Designing a nanobody against a streptococcal response regulator

The target was a LytR/AlgR family response regulator transcription factor from Streptococcus, possibly a single domain of it.

Target sequence: MTDAELQEAIDSVLLHAYHNLSQTVSESAFVFKNGHSHIQVPFADILYFETSPTIHKVVLTTKSGHMEFYGKVSDIAKADDRLYQSHRSFVVNPENIVEVDRTNGIVHFENGESCFFSKLKLRGLIDRIEGR

Starting nanobody, numbered sequentially along the chain: QVQLVESGGGLVQPGGSLRLSCAASGIISNIIMTGWYRQAPGKQRELVARSIGAYSTKYADSVKGRFTISRDNDKSTVYLQMNSLKPEDTAVYYCNIVQRHPDDDDTDESWGQGTQVTVSS

All structures and binding outcomes here were predictions from modelled interfaces, not measurements.

We began with D106G in the binder's CDR3, and predicted affinity decreased. The aspartate had formed a salt bridge with target R88, which glycine could not replace. The new complex could not be modelled reliably, so the lost charge pair was only a likely explanation. The starting design remained the parent sequence.

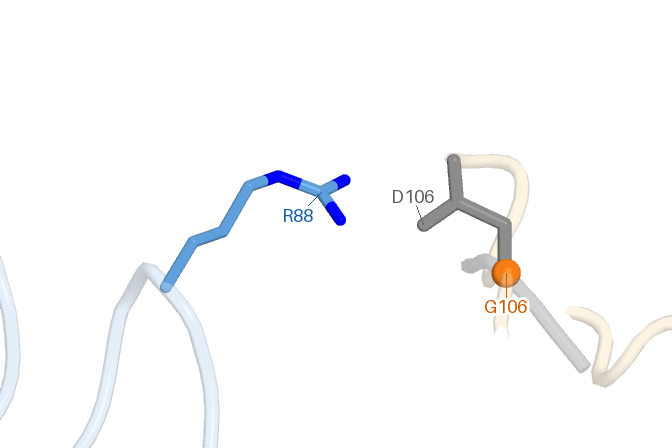
D106G beside target R88, with the old side chain gray, the new one orange and the target's residues blue. In every panel, a dashed line is a polar contact in that particular model; only those that persist from model to model count as bonds in the text.

The next step combined I52M in CDR2 with R100G and D105G in CDR3, and the modelled interaction got weaker. Binder I52 had rested against target I106, S114 and F116, while R100 and D105 had hydrogen-bonded to the target's backbone. With no trustworthy pose, the loss could not be assigned to any one substitution.

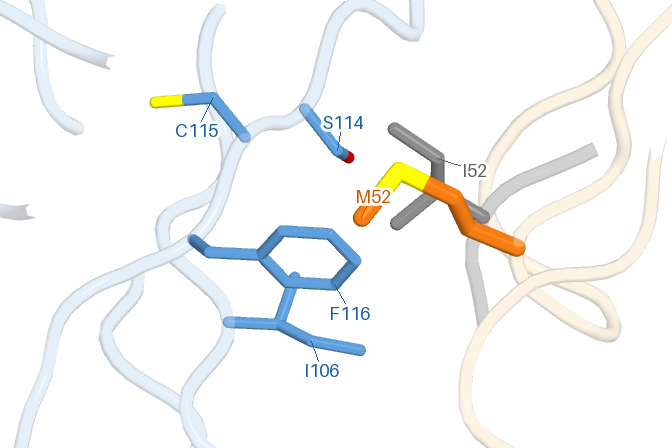
I52M with target I106, S114, C115 and F116.

Then came Y55R in CDR2, which was favored by the calculation. The tyrosine had found no lasting partner, whereas arginine formed a salt bridge with target E99 and lay against target H108. A long, positive side chain apparently suited this acidic spot. The variant became the parent sequence.

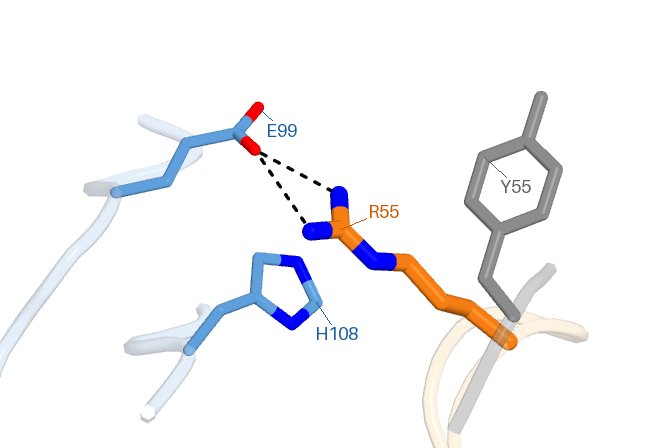
Y55R with target E99 and H108.

With T107N in CDR3, predicted affinity stayed about level. Threonine had hydrogen-bonded to target H87, while asparagine only grazed H87 and F116. That bond thus seemed to matter little here, and the parent sequence kept its threonine.

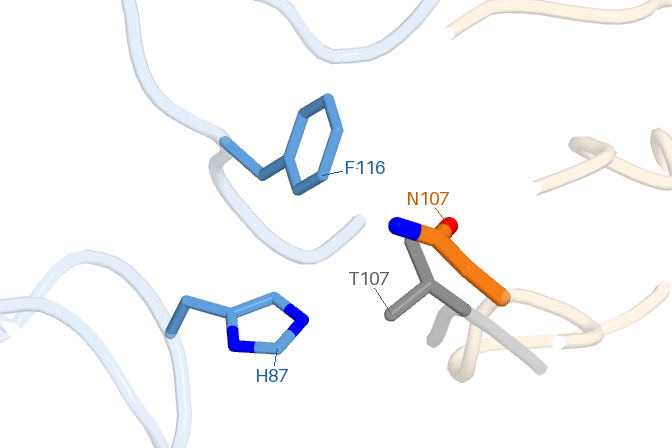
T107N with target H87 and F116.

R55Y, together with H101Y and D108S in CDR3, was predicted to bind worse. Tyrosine 55 still met target H108, but the salt bridge to E99 was gone. Binder positions 101 and 108 had no consistent contact before or after. The lost bridge was the likeliest cause, in keeping with the earlier gain from arginine.

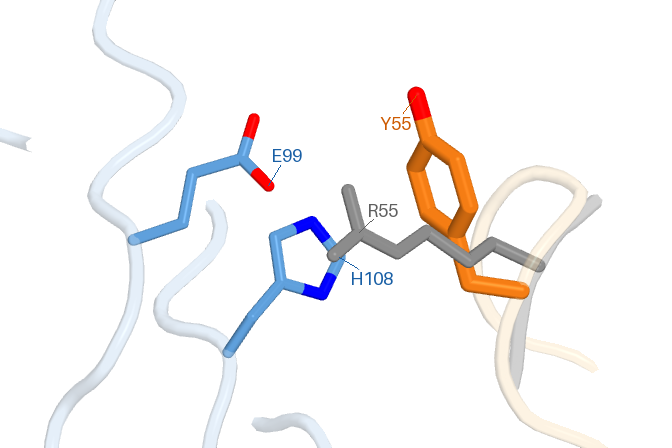
R55Y with target E99 and H108.

The following step made R100Y, H101P and D105P in CDR3, and the modelled interface improved. Binder R100 had hydrogen-bonded to the backbone of target G105 and F117. Tyrosine instead spread across target T103, N104, G105 and K119, and bonded to the K119 backbone. Binder P101 and D104 gained backbone hydrogen bonds to K119, while P105 kept the existing one but gave up the aspartate's other contacts with K119 and L120. The prolines may have stiffened the loop in a useful shape, though the credit belonged to the group. All three entered the parent sequence.

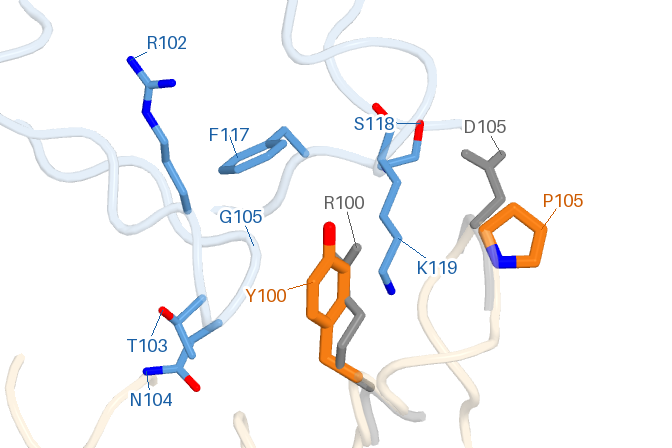
R100Y and D105P with target R102 to G105 and F117 to K119.

When I52T and G53A in CDR2 were joined by D104Y in CDR3, predicted affinity decreased sharply. Binder I52 had covered the largely hydrophobic patch at target I106 and F116, G53 had just brushed I106, and D104 had made its backbone bond to K119. A smaller, polar threonine may have covered that patch poorly, or alanine may have crowded it, but no reliable structure emerged to tell.

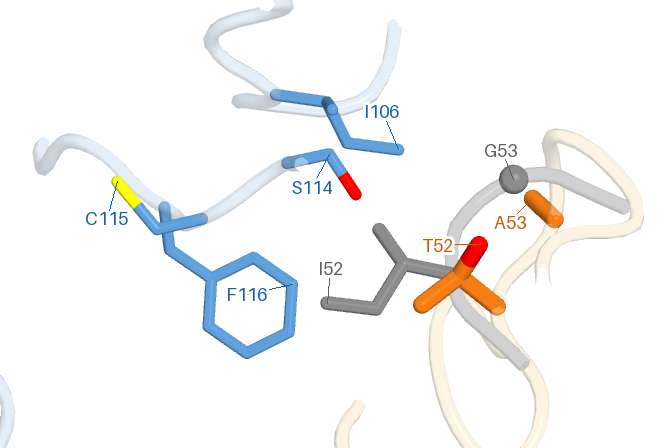
I52T and G53A with target I106, S114, C115 and F116.

D104E alone made the modelled interaction stronger. Both acids formed the same backbone hydrogen bond with target K119, so the contacts did not explain the gain. Glutamate was carried forward.

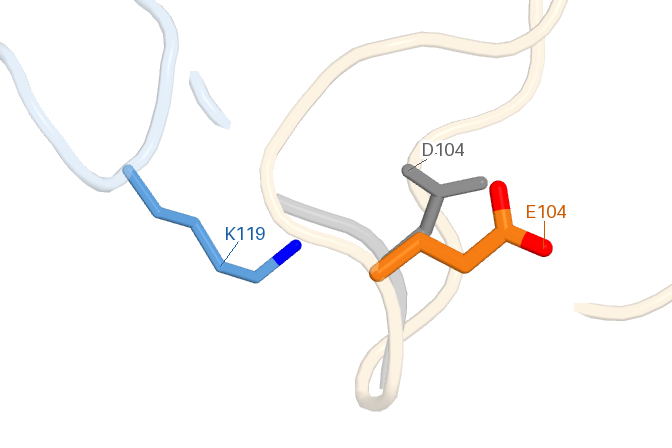
D104E beside target K119.

Next, Y100R, P101H and P105D restored the original residues at those positions, a change disfavored by the calculation. Arginine reached target N104 and G105 but not T103 or K119, and binder residues 101 and 104 lost their bonds to K119. Aspartate 105 regained hydrogen bonds to the backbone of target K119 and L120, evidently without making up the difference. The tyrosine and prolines stayed.

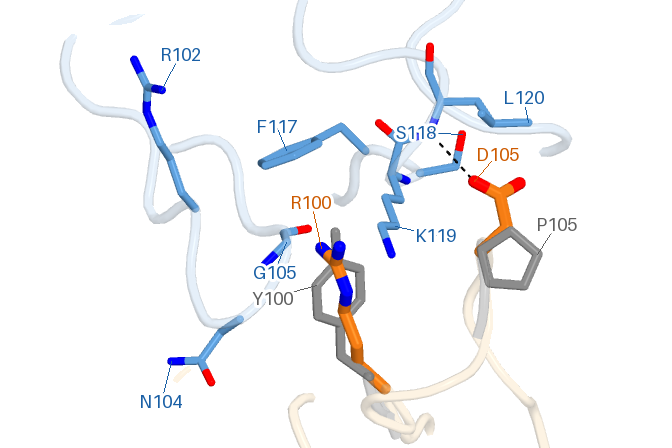
Y100R and P105D with target R102, N104, G105 and F117 to L120.

Under V98L, P102Y and T107F, all in CDR3, the modelled interface deteriorated markedly. Leucine met target F116 as valine had, and Y102 added a backbone bond to target K119. Phenylalanine traded the threonine's hydrogen bond with target H87 for contact with H87, G105 and F117, while still touching F116. Binder P105, however, lost its hold on target K119 and L120, suggesting that the added bulk had displaced the loop.

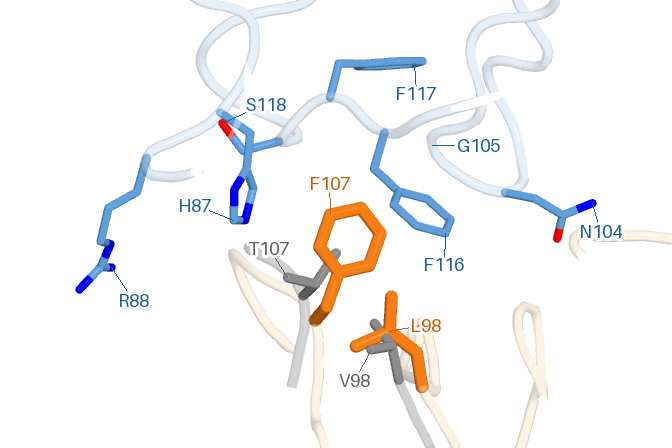
T107F and V98L with target H87, R88, N104, G105 and F116 to S118.

The step after that introduced I28T in CDR1, K58R in CDR2 and D108T in CDR3, and predicted affinity increased. Arginine did what lysine had done, hydrogen-bonding to target Y48 and T61 and pairing with E113. Neither of the other positions engaged the target steadily, before or after, so the contacts left the gain unexplained. All three joined the parent sequence.

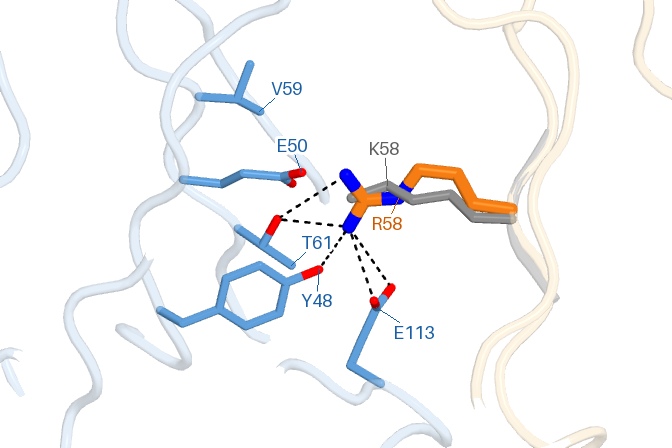
K58R with target Y48, E50, V59, T61 and E113.

A variant carrying S56W in CDR2, with Y100Q and T107H in CDR3, was predicted to bind much worse. Tryptophan reached target H108 but gave up the serine's hydrogen bonds to the backbone of G112 and S114. Glutamine lost the tyrosine's contact with target T103 and G105, and histidine bonded to the backbone of N104 and G105 instead of to H87 and R88. Binder P101 and E104 also let go of target K119. Any of these shifts could have contributed.

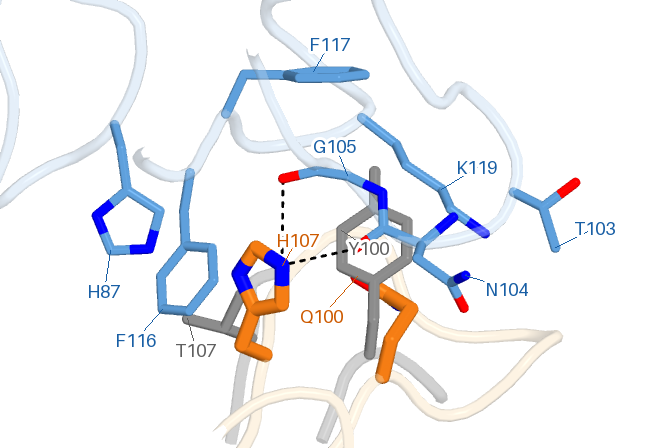
Y100Q and T107H with target H87, T103 to G105, F116, F117 and K119.

R58M, V98L and Y100M together made the modelled interaction far weaker. Methionine 58, lacking charge and hydrogen-bond donors on its side chain, left target Y48, T61 and E113 and touched H66 instead. Leucine again kept target F116, while methionine 100 covered only N104 and K119. The losses at binder positions 58 and 100 were both plausible causes.

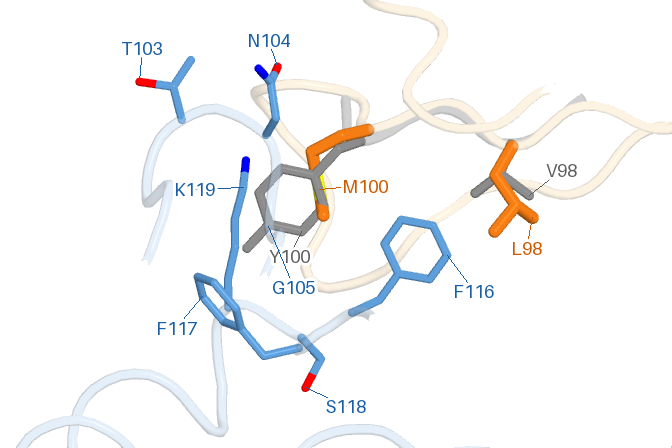
Y100M and V98L with target T103 to G105 and F116 to K119.

T34I in CDR1 left the modelled interface essentially as good as before. Neither residue made a persistent contact with the target, which fitted the neutral result, and the substitution was not adopted.

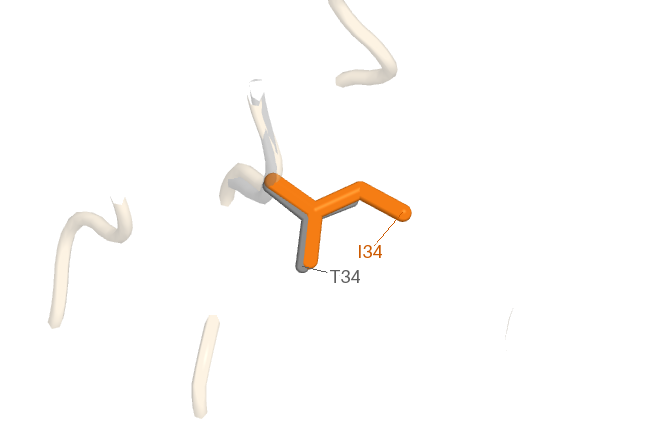
T34I, with no target residue near enough to be drawn.

Y100D, made on its own, was strongly disfavored by the calculation. Aspartate formed a salt bridge with target K119, but the ring's broad contact across T103, N104 and G105 vanished, and binder T107 came away from target F116. Here was the clearest sign that covering this surface mattered more than pairing with the lysine's charge.

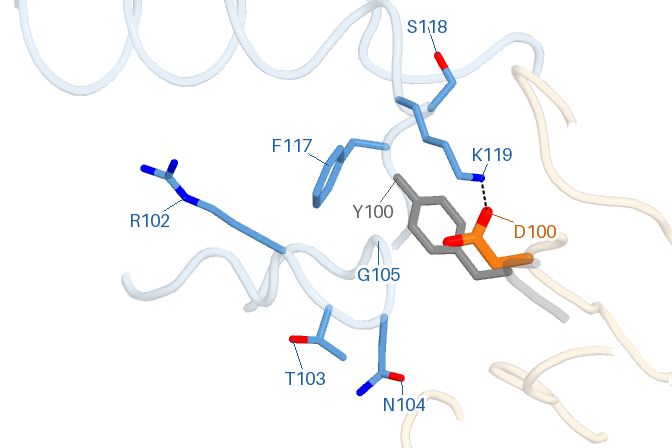
Y100D with target R102 to G105 and F117 to K119.

I32F in CDR1 was then combined with R55Y and R58K, and predicted affinity fell steeply. Isoleucine had nestled against target N104, I106 and F116, but phenylalanine found no stable contact. Tyrosine 55 again forfeited the E99 salt bridge, while lysine preserved the bonds at position 58. Binder N30 also lost target N104, and I52 lost F116. The ring at 32 may have fitted badly, though it was never tested alone.

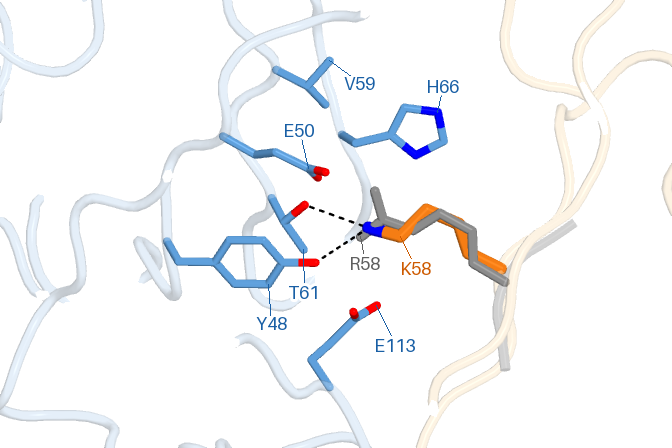
R58K with target Y48, E50, V59, T61, H66 and E113.

With Y100K, P101Y and D106E, the modelled interface deteriorated greatly. Lysine retained only target N104, and binder residues 101 and 104 lost their bonds to K119. Binder D106 had hydrogen-bonded to target H87, paired with R88 and rested against S118, whereas glutamate merely skimmed them. Keeping the charge had not kept the contacts, perhaps because the longer side chain or a shifted loop spoiled the geometry.

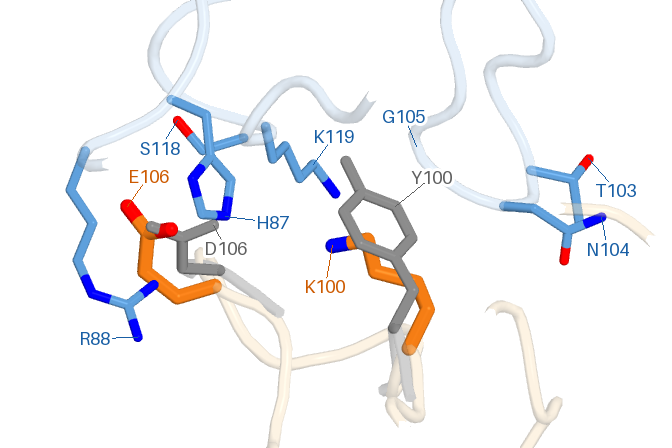
Y100K and D106E with target H87, R88, T103 to G105, S118 and K119.

P102G in CDR3 was predicted to bind worse. The proline had hardly met target K119, and glycine made no regular contact. Yet binder Y100, P101 and E104 all lost their contacts with K119, suggesting that the rigid proline had held its neighbors in place.

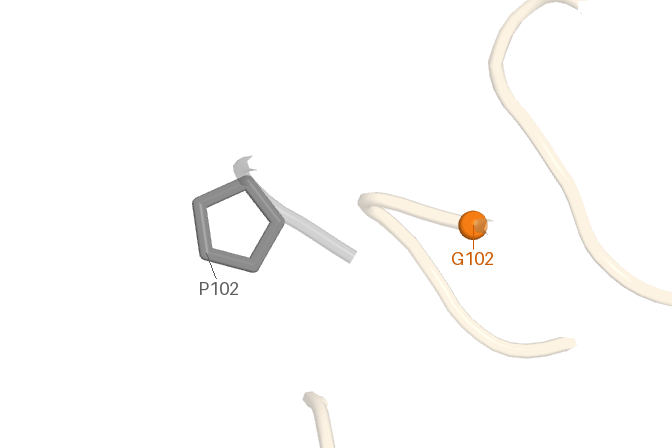
P102G, with the old binder overlaid on the new pose and no target residue near enough to be drawn.

The best design overall therefore carried I28T, Y55R, K58R, R100Y, H101P, D104E, D105P and D108T. It was predicted to bind far better than the starting nanobody, with a confidently modelled interface.

Final sequence: QVQLVESGGGLVQPGGSLRLSCAASGITSNIIMTGWYRQAPGKQRELVARSIGARSTRYADSVKGRFTISRDNDKSTVYLQMNSLKPEDTAVYYCNIVQYPPDEPDTTESWGQGTQVTVSS

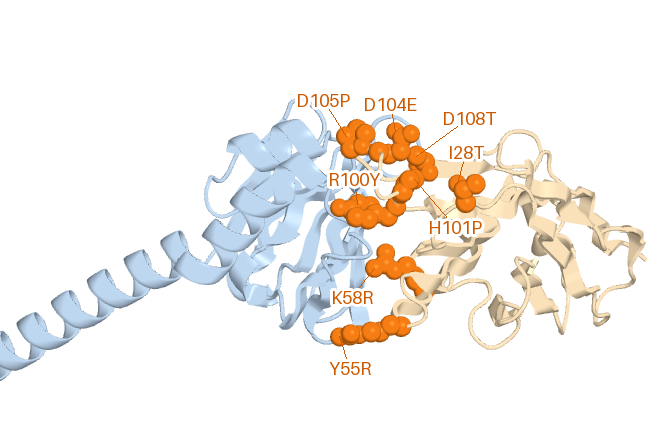
The final complex, with the target pale blue, the binder pale orange and the side chains that differ from the start as orange spheres.

What did this target want from a binder? The predictions favored nonpolar side chains around target F116, supplied by binder I32, M33, I52 and V98, with both isoleucines also covering target I106. Around that center they favored matched charges: binder R55 for target E99, arginine or lysine at 58 for E113, and D106 for R88. Binder R50 also paired with target E50, though it was never varied. The small, polar S56 bonded to the target's backbone at G112 and S114.

In CDR3, the calculations preferred tyrosine at 100, lying across target T103 to G105 and K119, and a proline-rich loop at 101, 102 and 105 that presented its backbone to K119, with glutamate at 104. They disfavored aspartate at 100, tyrosine at 55, and glycine at 102 or 106. Larger residues at 32, 56 and 98, or rings at 107, also looked best avoided, although these appeared only alongside other substitutions.